Side-chain replacements in an antibody Fv against 7,8-dihydroneopterin aldolase

How can an antibody grip a surface that is largely polar? The site on this 7,8-dihydroneopterin aldolase, from a Xanthomonadales bacterium, combined helices and loops in which charged and hydrogen-bonding groups surrounded a few hydrophobic side chains. Burying polar groups costs them their water, so a binder has to offer well-placed partners in exchange.

Target sequence: MDTIFIRGYKIDAIIGIYSHEKKNKQPLIFNIEISYDTTQACDSDSIEHTVDYHQICNEIYDYVSQSSFNLIEALANKVAQMILAHTIVKEVVIEILKPNALENADTAGIKIARKQNSRY

Starting Fv: VH: QVQLQESGPGLVAPSQSLSITCTVSGFSPTSYNDNWVRQPPGKGLEWLGMINFEDKTYYNSALKSRLSISKDNSKSQVFLKMNSLHTDDTARYYCARVDNPDKNYWGQGTTVTVSS VL: DIVLTQSPASLSASVGETVTITCRASGNIGVSLAWYQQKQGKSPQLLVYYVALLADGVPSRFSGSGSGTQYSLKINSLQPDDFGSYYCQHFSRTSTFGGGTKLEIK

All structures and binding outcomes here were computed, not measured. Antibody residues carry H: or L: for the heavy or light chain, target residues have no prefix, and numbering is sequential along each chain. Each round was compared with the parent sequence, meaning the best design up to then.

Round 1. Where H:D102E was made in CDR-H3, predicted affinity was preserved. Aspartate and glutamate both formed a salt bridge with Lys78, suggesting that this flexible lysine could accommodate either length of acid. The parent sequence was kept.

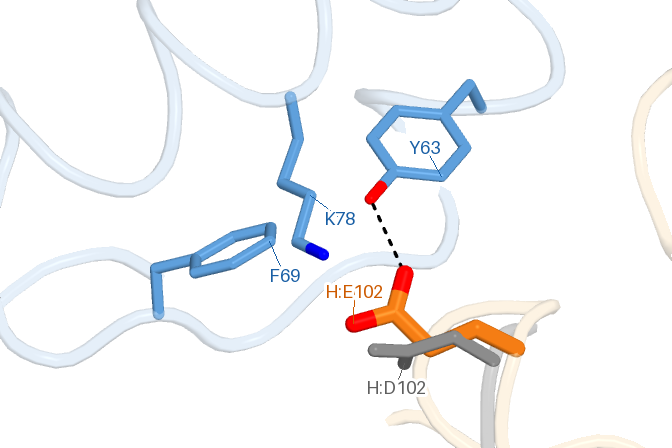
H:D102E near Tyr63, Phe69 and Lys78, with the old side chain gray, the new one orange and target residues blue. Only one of the repeated predictions is pictured each time, with dashes for its possible hydrogen bonds; the text goes by what most predictions agree on, which may be fewer bonds.

Round 2. Swapped into the parent sequence, H:N100T in CDR-H3 impaired predicted binding. H:Asn100 had rested against Ser67 and Ser68, hydrogen-bonding to the backbone and side chain of Ser68. Threonine kept only the Ser67 contact, probably because its hydroxyl lacked the amide's reach. A new hydrogen bond from H:Thr30 to the Lys22 backbone did not compensate, and asparagine stayed.

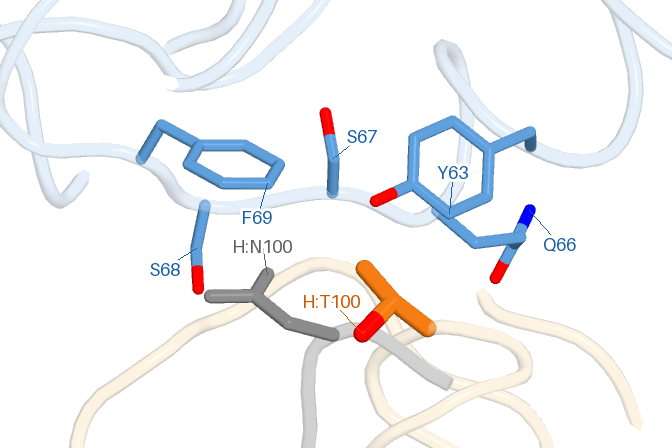
H:N100T near Tyr63, Gln66, Ser67, Ser68 and Phe69.

Round 3. The variant combining H:P101N in CDR-H3 with L:Y50L in CDR-L2 was predicted to outperform the parent sequence. H:Pro101 had leaned on Tyr63, whereas asparagine found no lasting partner. L:Tyr50 had touched Tyr63 and Met82, while leucine settled against Gln81 and Met82. The Fv also repositioned: H:Ser31 met Ser68 and hydrogen-bonded to its backbone, the H:Pro29 backbone bonded to Asn70, and H:Phe53 left Lys25. This round alone could not divide the credit, and both replacements were carried forward.

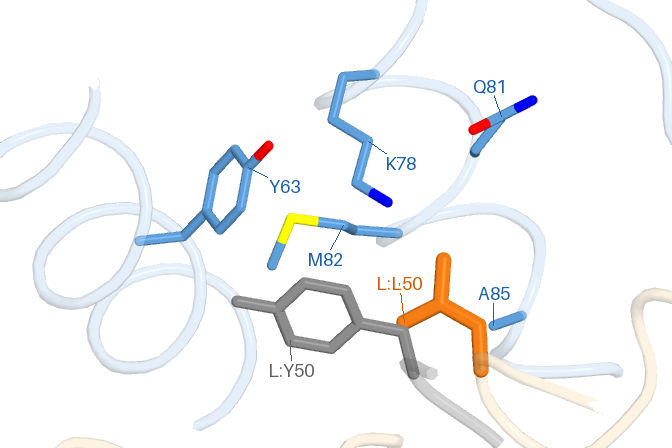
L:Y50L near Tyr63, Lys78, Gln81, Met82 and Ala85.

Round 4. Where the reversal L:L50Y was made, predicted affinity slipped. Tyrosine kept Met82 but lay against Lys78 instead of Gln81. Since H:Asn101 was unchanged, this isolated a benefit of leucine, whose compact aliphatic shape plausibly fitted this helix face better than a rigid ring. Leucine stayed.

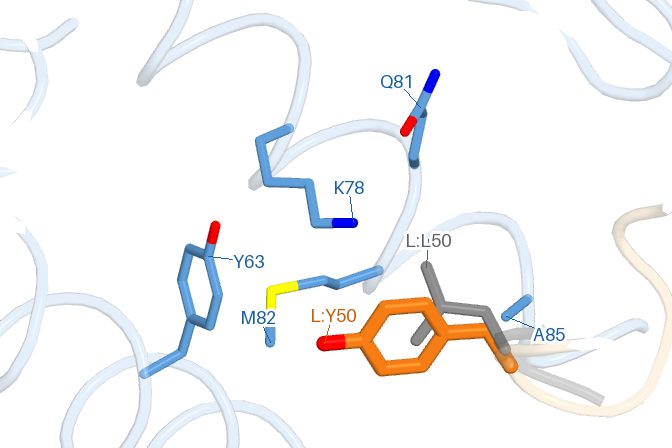
L:L50Y near Tyr63, Lys78, Gln81, Met82 and Ala85.

Round 5. The H:Y58S replacement in CDR-H2 did not appreciably alter predicted binding. Tyrosine had only grazed Gln66, serine made no persistent contact, and L:Arg93 also lost touch with Gln66. These contacts apparently contributed little in this parent sequence, which was retained.

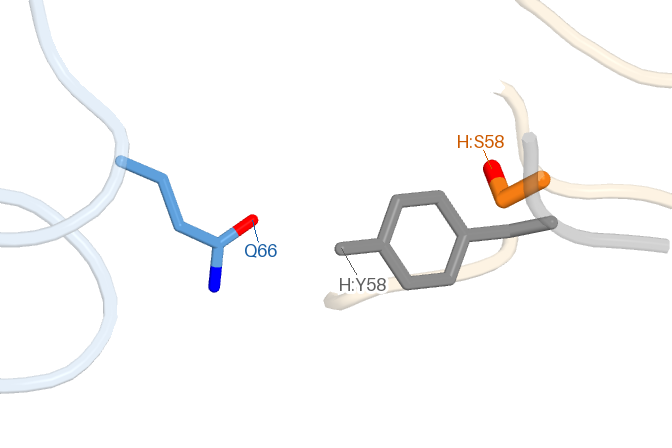
H:Y58S near Gln66.

Round 6. The H:E54D variant, also altered in CDR-H2, surpassed the parent sequence in predicted binding. Glutamate had brushed Lys25, and the shorter aspartate did not engage the target. Hydrogen bonds appeared nearby, from H:Asn52 to the Gln66 backbone and from H:Tyr58 to its side chain. The benefit was therefore probably indirect, with the same charge on a shorter arm letting the loop sit better. This variant became the parent sequence.

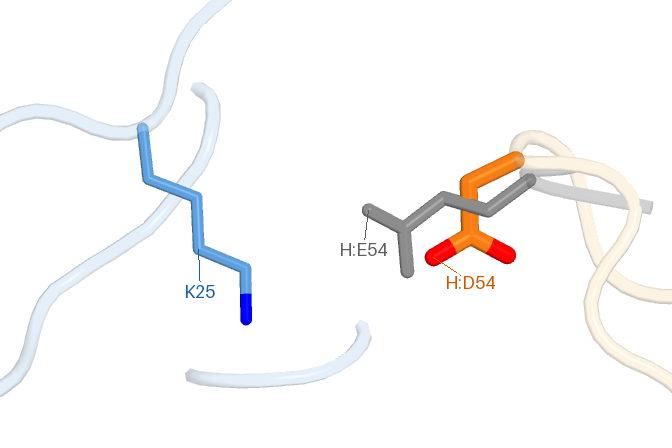
H:E54D near Lys25.

Round 7. Where H:D99Q and H:N100T were made together in CDR-H3, computed affinity fell. Neither residue at H:99 held on to the target. Threonine at H:100 kept the contact with Phe69 but lost asparagine's hydrogen bond to the Ser68 backbone. The H:Tyr58 bond to Gln66 and a salt bridge between L:Arg93 and Asp62 also disappeared. The result echoed round 2, although glutamine may have shared the blame, and neither replacement was kept.

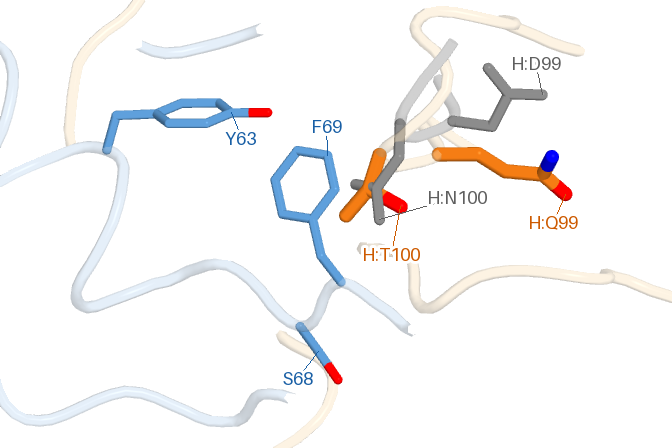
H:N100T and H:D99Q near Tyr63, Ser68 and Phe69.

Round 8. Introduced together, H:S31A in CDR-H1 and L:L50Y weakened predicted binding. Alanine still touched Ser68 but gave up serine's hydrogen bonds to that residue's backbone and side chain. Tyrosine retained Met82 and again lost Gln81. Round 4 made tyrosine a plausible cause, but this pair could not separate the effects. Both were dropped.

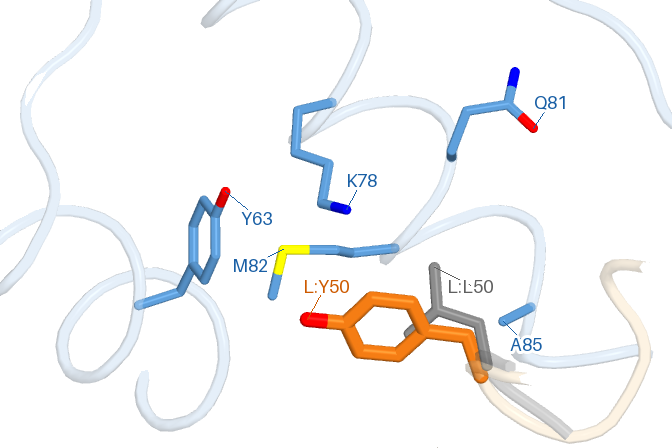
L:L50Y near Tyr63, Lys78, Gln81, Met82 and Ala85.

Round 9. With H:S31A alone, predicted binding paralleled that of the parent sequence. Alanine remained against Ser68 without the hydrogen bonds, and the L:Arg93 salt bridge to Asp62 was lost as well. Such bonds may barely repay the cost of displacing water, and the result pointed to tyrosine as the main liability in round 8. The parent sequence kept its serine.

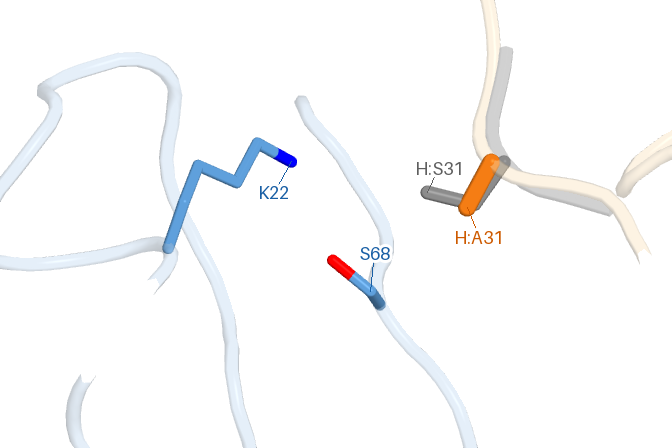
H:S31A near Lys22 and Ser68.

Round 10. Where H:S31V was made, modelled affinity declined. Valine touched Ser68 and lost the same hydrogen bonds and distant salt bridge as alanine, so those losses did not explain the difference. Its branched bulk was more likely a poor fit in a space that suited smaller residues. It was not adopted.

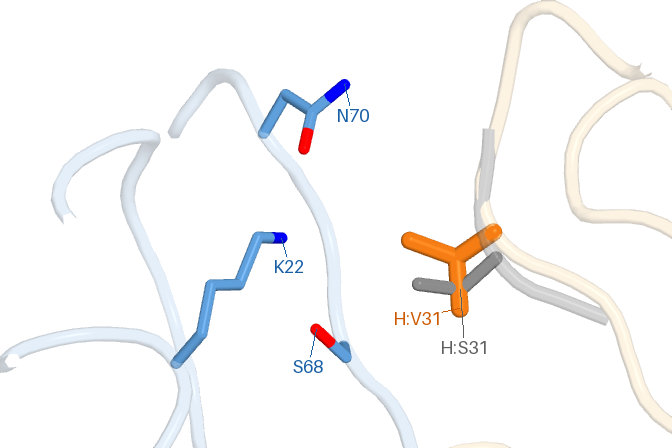
H:S31V near Lys22, Ser68 and Asn70.

Round 11. Placed in CDR-H1, H:P29S left predicted binding essentially unchanged. Proline had only skimmed Asn70, and serine had no stable partner. H:Ser31 lost its packing and side-chain hydrogen bond with Ser68, again suggesting that its exact contacts mattered little. Proline was retained.

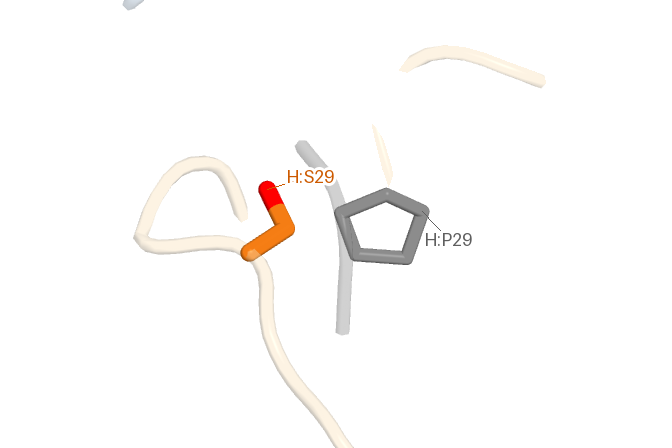
H:P29S, with no target residue close enough to be drawn.

Round 12. The variant carrying H:D99Q and H:D102E was predicted to underperform the parent sequence by a large margin. Position H:99 remained out of contact, and glutamate preserved the Lys78 salt bridge. Elsewhere, H:Ser31 lost its hydrogen bonds to Ser68 and H:Asn52 its bond to Gln66, while H:Phe53, H:Asn100 and H:Asn101 gained contact with Lys25, Ser67 and Tyr63, respectively. H:D102E had been tolerated in an earlier parent sequence, so H:Asp99 may have helped shape CDR-H3, or the replacements may have been incompatible. Neither was kept.

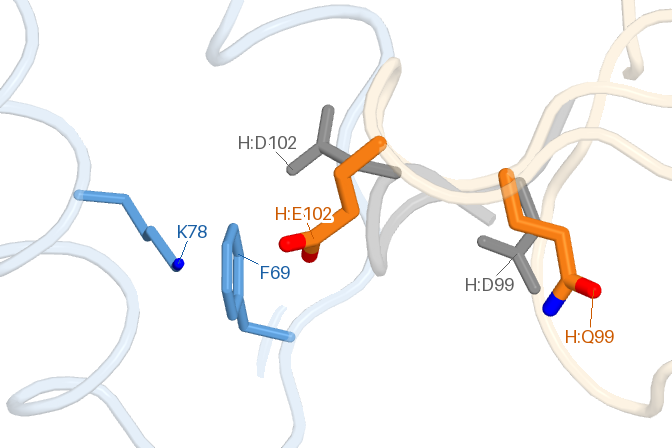
H:D102E and H:D99Q near Phe69 and Lys78, with the old binder laid onto the new pose.

Round 13. Where H:D99Q was paired with L:L50Y, predicted affinity dropped. Glutamine now hydrogen-bonded to Ser68, and tyrosine traded Gln81 for Tyr63 while keeping Met82. The Fv moved, making new hydrogen bonds to Lys22, Tyr63 and Gln66 but losing those from H:Ser31 to Ser68 and from H:Asn52 to Gln66. New bonds thus did not guarantee a better interface. Tyrosine alone might have accounted for the decline, and the parent sequence stood.

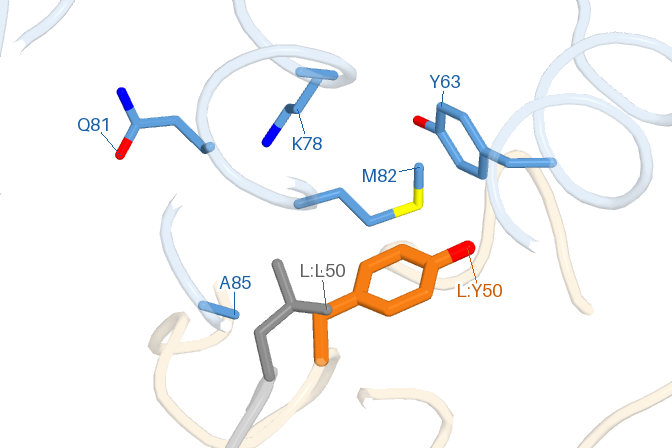
L:L50Y near Tyr63, Lys78, Gln81, Met82 and Ala85.

Round 14. Swapped into CDR-L1, L:G30N severely impaired predicted binding. Glycine had lain just within reach of Gln55 and Glu59. The variant could not be placed reliably on the target, so its contacts were unknown. A side chain may have crowded that helix, or the loop may have needed backbone angles that glycine adopts most easily. Glycine stayed.

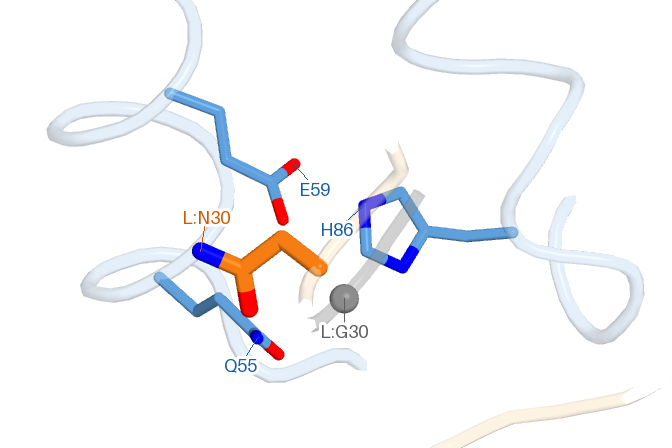
L:G30N near Gln55, Glu59 and His86, with the variant laid onto the earlier design's pose.

The best design overall came from round 6 and carried H:E54D, H:P101N and L:Y50L. It was predicted to bind far better than the starting Fv, with a confidently modelled interface.

Final Fv: VH: QVQLQESGPGLVAPSQSLSITCTVSGFSPTSYNDNWVRQPPGKGLEWLGMINFDDKTYYNSALKSRLSISKDNSKSQVFLKMNSLHTDDTARYYCARVDNNDKNYWGQGTTVTVSS VL: DIVLTQSPASLSASVGETVTITCRASGNIGVSLAWYQQKQGKSPQLLVYLVALLADGVPSRFSGSGSGTQYSLKINSLQPDDFGSYYCQHFSRTSTFGGGTKLEIK

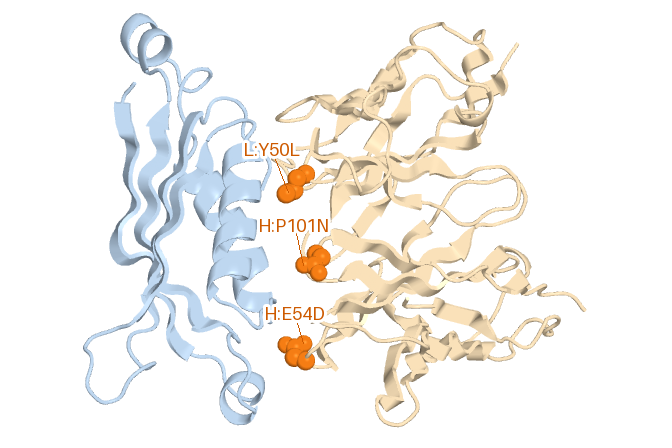
The whole final complex, with the target pale blue, the binder pale orange and side chains that differ from the start as orange spheres.

For this target, the predictions favored a compact hydrophobe at L:50 against Gln81 and Met82, and asparagine at H:100 to reach the Ser68 backbone. They also favored the shorter acid at H:54, which accompanied hydrogen bonds from H:Asn52 and H:Tyr58 to Gln66, a small residue at H:31, and glycine at L:30. An acid at H:102 consistently paired with Lys78, although no uncharged residue was tried there.

Other parts of the modelled interface were never varied. H:Phe53 covered Ile14 and Gln66 through Ser68, L:Val31 met Ala85 and His86, L:Leu53 met Gln81, L:Asn28 bonded to Gln55, and L:Arg93 paired with Asp62. H:Lys56 remained near the like-charged Lys25, a possible liability.

The predictions argued against tyrosine at L:50, threonine at H:100, valine at H:31 and asparagine at L:30. Glutamine at H:99 also warranted caution, since every variant containing it fared worse, though it was never tested alone.